# Substitutions in a minibinder against an Activator of Hsp90 ATPase homologue

The target is a bacterial Activator of Hsp90 ATPase homologue 1/2-like C-terminal domain-containing protein.

Target sequence: MTTFSTKRAIPASPSSVFAAFQNPDRLARWWGPHGFTNTFETFEFQPGGKWVFSMHGPDGKTYPNESMFVSIVPNSEIVIRHVCQPHFQLTITLQEHPAGTLLAWEQAFDDDSVANAIRHIVETANEQNLDRLCAEVQSDALSAS

Starting binder sequence: SLSLGEKMKKMAELAKLYKKLEGLNEELKELEEEEAEADGMDKAEVKRKITANMDKHFPVIDDIFQVSQ

The predicted pose of the binder on its target:
């Protein structure tokens, strides 16, 4: 099992960051690396719930995605099982921090050879995805003022 | 189960796709090294090149998974 791990300090409360996952319109805006958009078919944001959607790449190609929410602890943890290829489990934890939230992103792949072949692109995409999350959270804070 | 001939064709196609992926990964590594040293507008241009490289990865990875099924 190969795991890609990263962390991000986000200047917003854990509840503010969690809300960006819970709201399907918001999640669809920021999920994926730069240039990706999303169309959700099913979004059951609860333990055991389905998350079925299409990712639309900047190349014009559409990538179907099927995932499941393994567990959800409000404001604290989201565990996602990627059911389509590549097979992985993503654990996102939100910890209160003096600067706001410390988000941990841990992506565990079932197949080590697959993970090693795509490591560089996936790690780069994960950082871009977290950049988009930060922007989404900051944009919401400005709108709420 | 797949015949020996079908297995050999699958393995040959996967080898081609993984070789293409390796080349894209090597280019991406070089671009990320350039990004670390770039500033201002040069950094923005390198970031655009990184995005273009990543766009080439996604269909190759998708093809790998379809052939593997």
């Amino acid at each position: 099992m190969t795991t890609f791990s990263t962390k991000r300090a986000i200047p917003a409360s854990p509840s503010s960051v969690f809300a960006a996952f819970q709201n399907p319109d918001r999640l669809a805006r920021w999920w994926g690396p730069h240039g990706f958009t999303n169309t959700f078919e099913t979004f059951e944001f609860q333990p055991g719930g389905k998350w079925v959607f299409s990712m639309h790449g900047p190349d014009g190609k559409t990538y179907p995605n099927e995932s499941m929410f393994v567990s959800i602890v409000p404001n604290s943890e989201i565990v996602i099982r990627h059911v389509c290829q590549p097979h992985f489990q993503l654990t996102i934890t939100l910890q209160e921090h003096p600067a706001g939230t410390l988000l941990a992103w841990e992506q565990a792949f079932d197949d080590d050879s697959v993970a090693n072949a795509i490591r560089h692109i996936v790690e780069t995409a994960n950082e871009q995805n977290l950049d988009r999350l930060c922007a989404e959270v900051q944009s919401d804070a400005l709108s709420a003022s | 189960s797949l015949s020996l001939g079908e297995k050999m064709k699958k393995m040959a196609e996967l080898a081609k796709l993984y070789k293409k992926l390796e080349g894209l990964n090597e280019e991406l590594k070089e671009l990320e090294e350039e990004e670390a040293e770039a500033d201002g507008m040069d950094k923005a241009e390198v970031k655009r090149k990184i995005t273009a490289n990543m766009d080439k990865h996604f269909p190759v990875i998708d093809d790998i998974f379809q052939v593997s099924q």

None of these binders has been made or assayed, so all structures and binding outcomes are predictions.

## Candidate 1: F58P

Carrying F58P, the modelled complex appears less stable than that of the starting design, which serves as the template. In the binder's second helix, Phe58 rests against target Pro33, Phe36, Tyr63 and Ile121. With proline there, the binder cannot be placed reliably. Proline removes the aromatic ring and lacks the backbone NH that a helix uses for hydrogen bonding, so both packing and helix geometry may suffer. Phe58 stays.

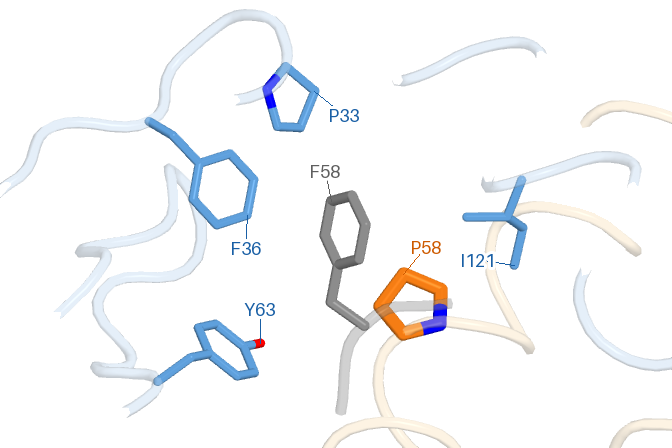
F58P, with the old side chain in gray, the new one in orange, and target Pro33, Phe36, Tyr63 and Ile121 in blue. Throughout, dashed lines are the polar contacts of just the one model drawn; the text counts only contacts that most of the models share.

## Candidate 2: H57I

Applied to the template, H57I is predicted to be detrimental to binding. Binder His57, in the second helix, lies against target Ile121, whereas the variant has no dependable binding position. Isoleucine might seem a natural partner for another isoleucine, but its branch close to the backbone may fit this spot poorly. The template is unchanged.

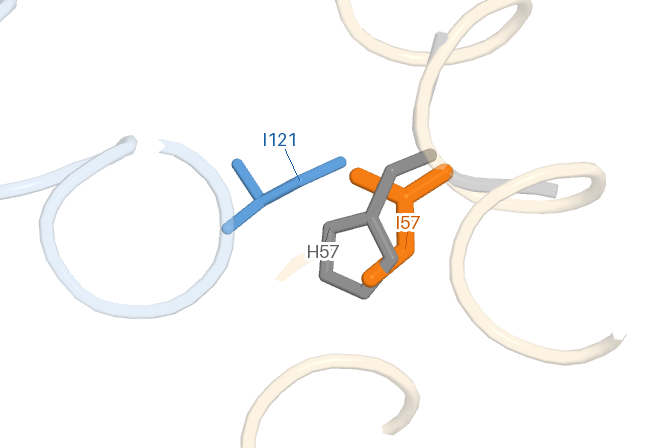
H57I beside target Ile121.

## Candidate 3: Y18M+I50L

The predicted affinity of Y18M+I50L, set against the template, comes out behind. Binder Tyr18 in the first helix covers target Ala117, while binder Ile50 in the second only grazes target Gln128. The variant's placement is too uncertain to assign new contacts. Losing the flat tyrosine ring is a plausible cause, but the two effects cannot be separated. Neither substitution is kept.

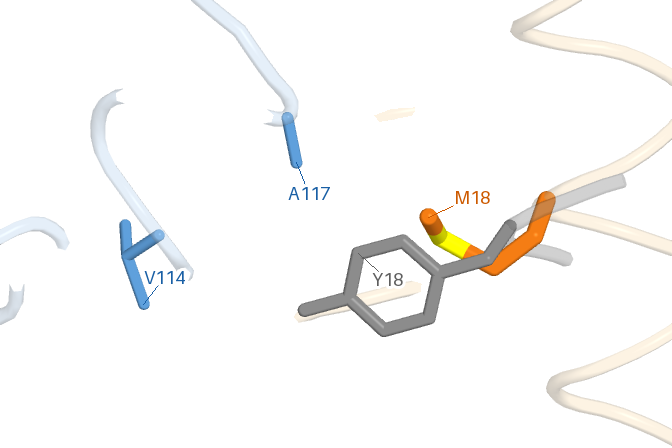
Y18M near target Val114 and Ala117.

## Candidate 4: I50N

The I50N variant is expected to bind the target far more avidly than the template. The marginal contact between binder Ile50 and target Gln128 goes, and Asn50 finds no lasting partner. Binder Glu32 also loses its hydrogen bond to target Thr124, and binder Phe58 no longer meets target Ile121. These contact changes do not explain the gain. This candidate becomes the template.

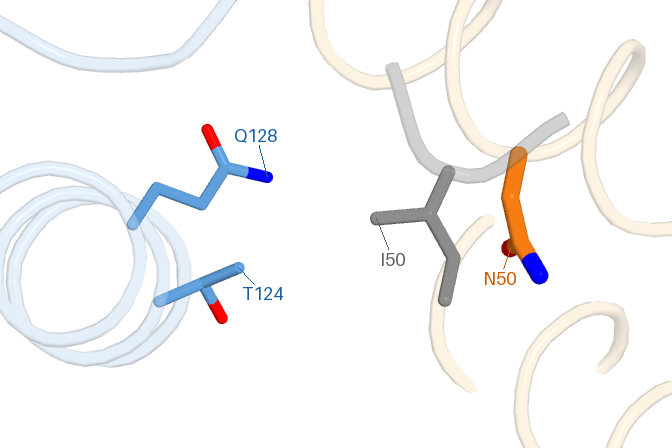
I50N with target Thr124 and Gln128.

## Candidate 5: Y18I

With Y18I, the computed complex appears much less stable than the template's. Binder Tyr18 lies over target Ala117, and once it is replaced no convincing bound arrangement emerges. Both methionine and isoleucine at this position accompany a decline, which suggests that a broad ring covers the small alanine better than an aliphatic side chain does. Tyr18 is retained.

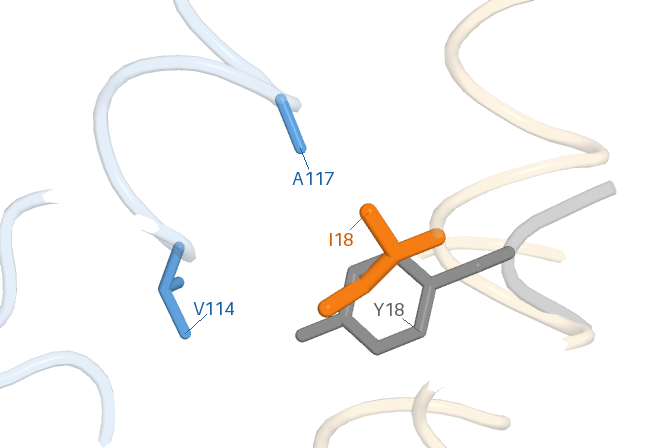
Y18I near target Val114 and Ala117.

## Candidate 6: N25T+D62H

Together, N25T+D62H are predicted to be strongly beneficial for binding. In the binder's first helix, Asn25 only brushes target Ala117 in the template, while Thr25 settles against target His120. In the second helix, His62 keeps the contact that Asp62 makes with target Tyr63 but gives up the salt bridge to target Lys61. That lysine also loses its salt bridge with binder Asp63 and now leans on binder Pro59, while binder Leu21 leaves target Ala117.

Threonine's methyl group and histidine's ring may offer these two aromatic target residues packing that is worth more than the lost charge pairs, though neither substitution can be credited alone. Both enter the template.

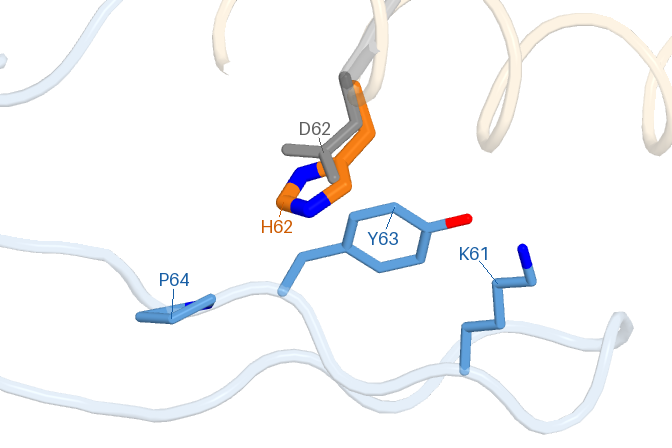
D62H with target Lys61, Tyr63 and Pro64.

## Candidate 7: D55G+P59S

The computed affinity of D55G+P59S comes out about even with the template's. Both positions are in the binder's second helix. Asp55 rests on target Pro58, whereas Gly55 only skims target Phe36, Pro58, Asp59 and Tyr63. Ser59 replaces proline's packing against target Lys61 with a hydrogen bond, and adds a backbone hydrogen bond to target Tyr63.

Binder Glu32 and Asn50 gain hydrogen bonds to target Thr124 and Gln128, respectively, and binder Thr51 reaches target Pro58, but binder Met54 loses target Gln128. The gains and losses may simply cancel. The template stays.

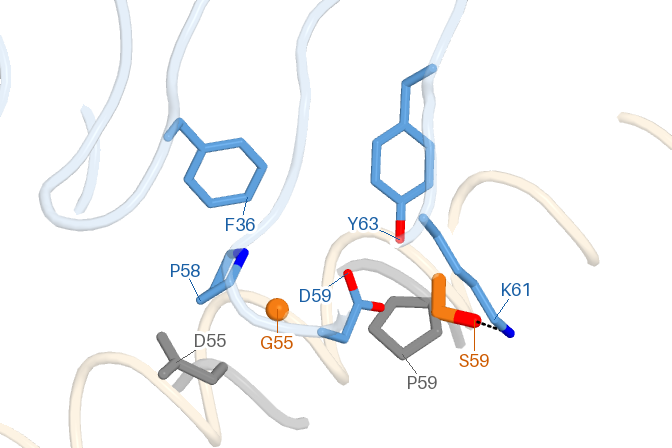
P59S and D55G among target Phe36, Pro58, Asp59, Lys61 and Tyr63.

## Candidate 8: K29R+F58N+F65Y

The K29R+F58N+F65Y variant is expected to bind far less avidly than the template. Beforehand, binder Lys29 touches target His120, binder Phe58 meets target Pro33 and Phe36, and binder Phe65 sits among target Gln85, Pro86 and Val114. Afterwards the binder's position is uncertain. Asparagine removes a large hydrophobic surface, tyrosine adds a hydroxyl to a largely nonpolar contact, and arginine is bulkier than lysine. Any of these could contribute, and none is carried forward.

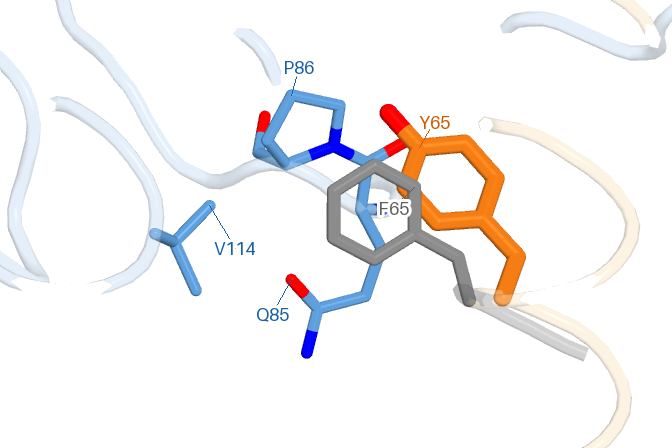
F65Y, with the variant laid onto the template's pose, beside target Gln85, Pro86 and Val114.

## Candidate 9: M41E+P59S

Carrying M41E+P59S, the modelled complex appears less stable than the template's. Binder position 41, in the second helix, has no persistent target contact with either side chain. Binder Ser59 still lies against target Lys61 and adds hydrogen bonds to it and, through backbone, to target Tyr63. Binder Glu32 and Asn50 again bond to target Thr124 and Gln128, while binder Met54 trades target Gln128 for Pro33. The extra hydrogen bonds bring no predicted advantage, and the pair is dropped.

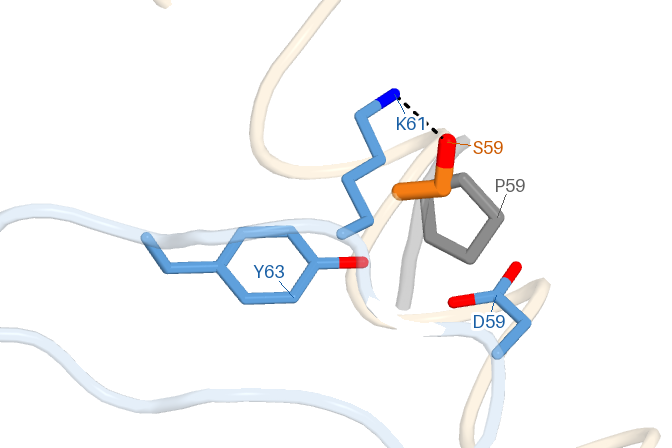
P59S with target Asp59, Lys61 and Tyr63.

## Candidate 10: P59S

Applied alone, P59S is predicted to be detrimental to binding. Binder Ser59 makes the same contacts with target Lys61 and Tyr63 as in candidate 9, and binder Met54 again swaps target Gln128 for Pro33. Hydrogen bonds also form from binder Glu32 to target Thr124 and from binder Asp55 to the backbone of target Asp59. The contacts give no clear reason for the decline. In this template, proline may shape the helix in a way that suits its neighbors. The template keeps Pro59.

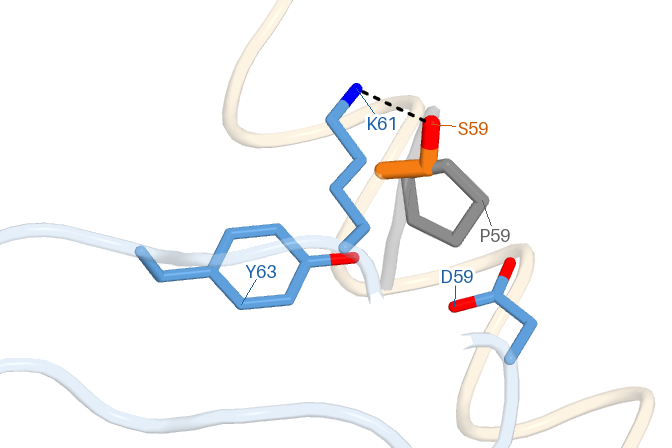
P59S beside target Asp59, Lys61 and Tyr63.

## Candidate 11: K47R

The predicted affinity of K47R, set against the template, comes out roughly level. Neither lysine nor arginine at this position in the binder's second helix engages the target consistently. Conserving a positive charge outside the contact surface probably changes little. The substitution is not adopted.

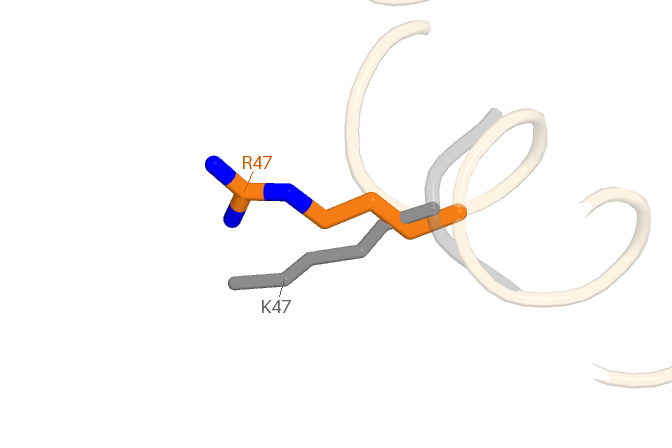
K47R, with no target residue close enough to be drawn.

## Candidate 12: R48E+P59S

The R48E+P59S variant is expected to bind less avidly than the template. Binder position 48, in the second helix, reverses charge without holding a target contact before or after. Binder Ser59 forms its usual bonds to target Lys61 and Tyr63, and binder Leu21 and Glu32 regain target Ala117 and Thr124, respectively. Binder Asp55 now approaches the similarly charged target Asp59. Repulsion could contribute, but P59S alone gives a comparable decline, so R48E need not be responsible. The template stands.

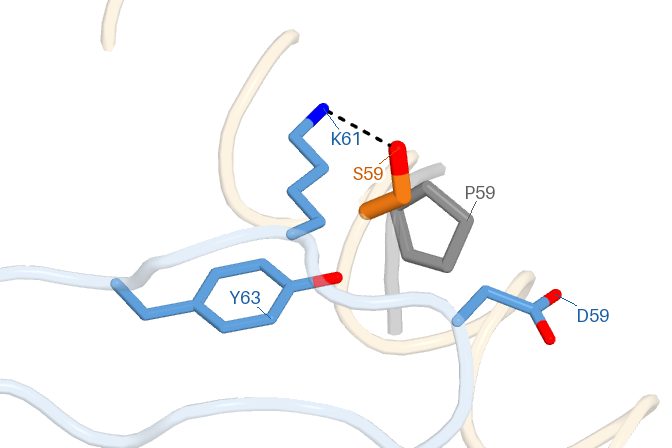
P59S near target Asp59, Lys61 and Tyr63.

## Candidate 13: V46I+N53V+P59S

With V46I+N53V+P59S, the computed complex appears far less stable than the template's. Binder positions 46 and 53 have no regular target partners in either design. Binder Ser59 bonds to target Lys61 and Tyr63, binder Glu32 and Asn50 bond to target Thr124 and Gln128, and binder Asp55 again nears target Asp59. These familiar changes do not account for so large a drop. Valine, a modest helix former, or the bulkier isoleucine might disturb the second helix itself. All three are set aside.

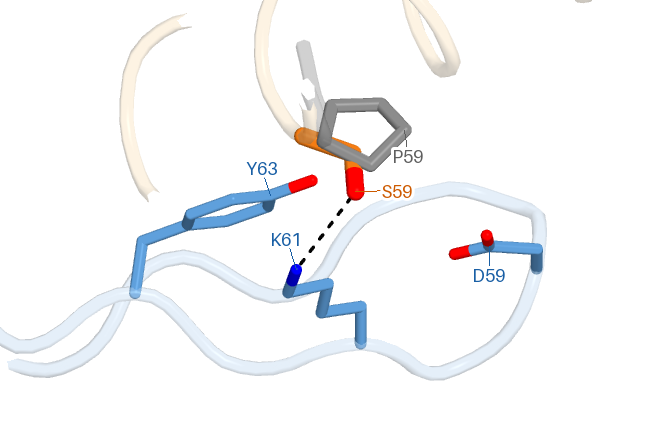
P59S shown with target Asp59, Lys61 and Tyr63.

## Candidate 14: D55G

On its own, D55G is predicted to weaken binding. The packing of binder Asp55 against target Pro58 gives way to glancing contacts with target Pro58, Asp59 and Tyr63, and binder Pro59 loses target Lys61. Binder Phe58 gains target Tyr63, and binder Glu32 bonds to target Thr124. Glycine probably costs both contact surface and helix stability, and Asp55 stays.

D55G and P59S are each unfavorable alone yet about neutral together, so their predicted effects do not simply add.

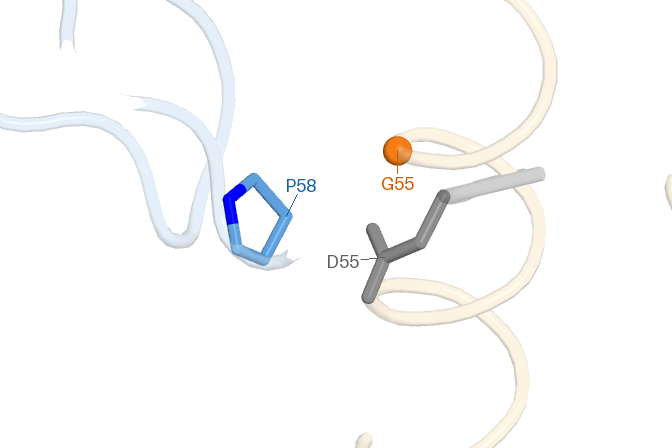
D55G beside target Pro58.

## Candidate 15: M41E

The modelled affinity of M41E comes out about even with the template's. Neither Met41 nor Glu41 of the binder keeps in touch with the target, which probably explains why the new charge is tolerated. This also points to P59S as the source of the decline in candidate 9. The template keeps Met41.

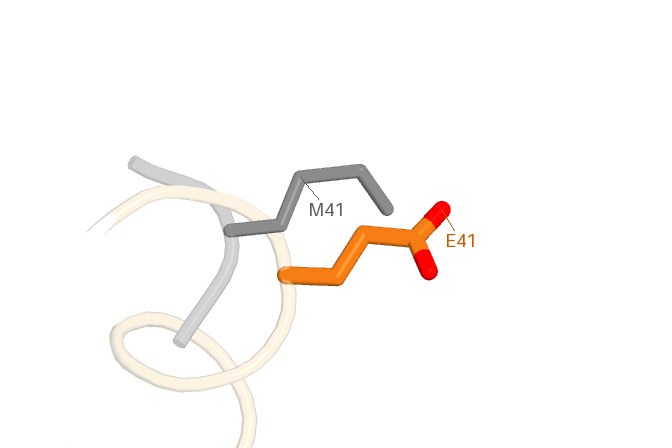
M41E, with no target residue near enough to show.

## Candidate 16: E32N+H62L+Q69E

The E32N+H62L+Q69E variant is expected to bind much less avidly than the template. In the binder's first helix, Glu32 both lies against target His120 and hydrogen bonds to it, while the shorter, neutral Asn32 holds no contact. Binder Leu62 touches target Phe36 in addition to Tyr63, and the binder's terminal Glu69 reaches target Gln85, which Gln69 does not.

The binder also shifts. Its Thr51 and Asp55 engage target His34 and its Phe58 meets target Ala125, while its Tyr18 and Pro59 leave target Ala117 and Lys61. Weaker anchoring of the first helix may outweigh the new contacts, though no single substitution is isolated. None is kept.

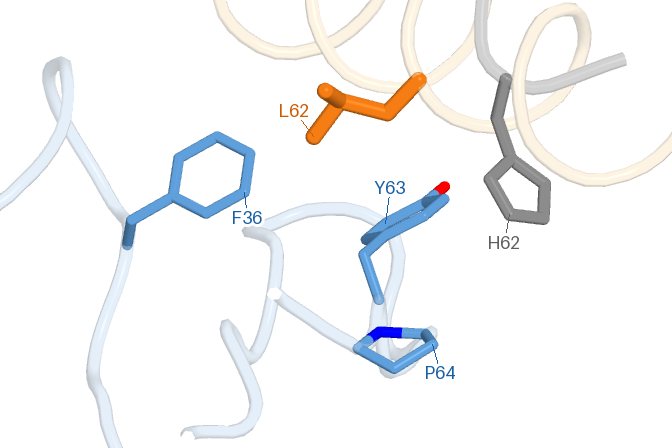
H62L with target Phe36, Tyr63 and Pro64.

## Candidate 17: N50I+H57A+P59S

Carrying N50I+H57A+P59S, the modelled complex appears more stable than the template's. Binder position 50 returns to isoleucine and its faint contact with target Gln128. Binder Ala57 keeps the contact with target Ile121 using a much smaller side chain than histidine. Binder Ser59 exchanges proline's packing for a hydrogen bond to target Lys61 and a backbone bond to target Tyr63. Binder Leu28 and Glu32 both gain target Thr124, and binder Asp55 bonds to the backbone of target Asp59.

Alanine favors helices and may let this one sit better against the target. However, H57A is not tested alone, and the earlier single substitutions favor Asn50 and Pro59, so the gain belongs to the combination. All three are carried forward.

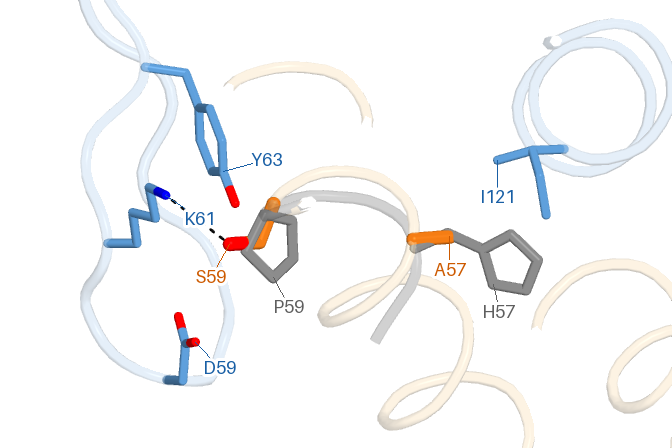
P59S and H57A with target Asp59, Lys61, Tyr63 and Ile121.

## The resulting design

Candidate 17 is the best design overall and is predicted to bind far better than the start. It differs from the start by N25T+H57A+P59S+D62H, since position 50 has reverted.

Final sequence: SLSLGEKMKKMAELAKLYKKLEGLTEELKELEEEEAEADGMDKAEVKRKITANMDKAFSVIHDIFQVSQ

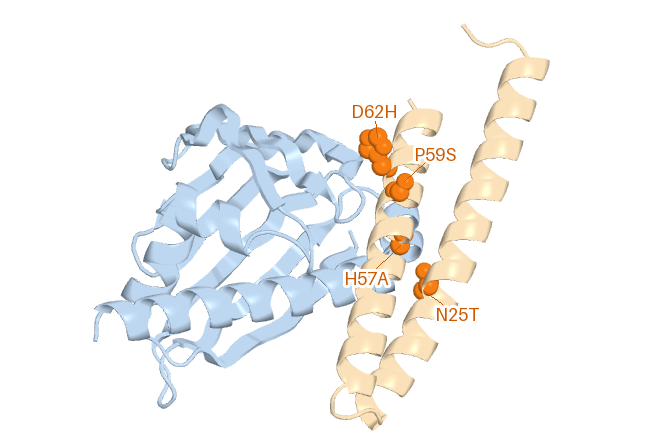
The whole final complex, with the target in pale blue, the binder in pale orange and the side chains that differ from the start as orange spheres.

## What this target wants from a binder

The predictions favor a binder whose two helices both grip the target's helical stretch from Val114 to Gln128. On the binder's first helix, they favor an aromatic ring at position 18 over target Ala117, with Thr25, Leu28, Lys29 and a hydrogen-bonding Glu32 gathered around target His120.

On the second helix, the favored surface is largely hydrophobic. Binder Met54 covers target Thr124, Ala125 and Gln128, binder Ala57 and Ile61 meet target Ile121, binder Phe58 reaches target Pro33 and Phe36, and binder Phe65 lies by target Gln85, Pro86 and Val114. Polar side chains serve the neighboring loop and strand, with binder Asp55 at target Pro58, binder His62 at target Tyr63, and binder Ser59 and Asp63 at target Lys61. Thr25 and His62 are supported as a pair, and Ser59 is favored only alongside Ile50 and Ala57.

The predictions argue against removing the binder's rings at 18 or 58, placing isoleucine at 57, or introducing glycine alone at 55. The single substitutions at 41 and 47, outside the contact surface, make little difference. Added hydrogen bonds are a poor guide to predicted affinity here, so each substitution is best judged together with its neighbors.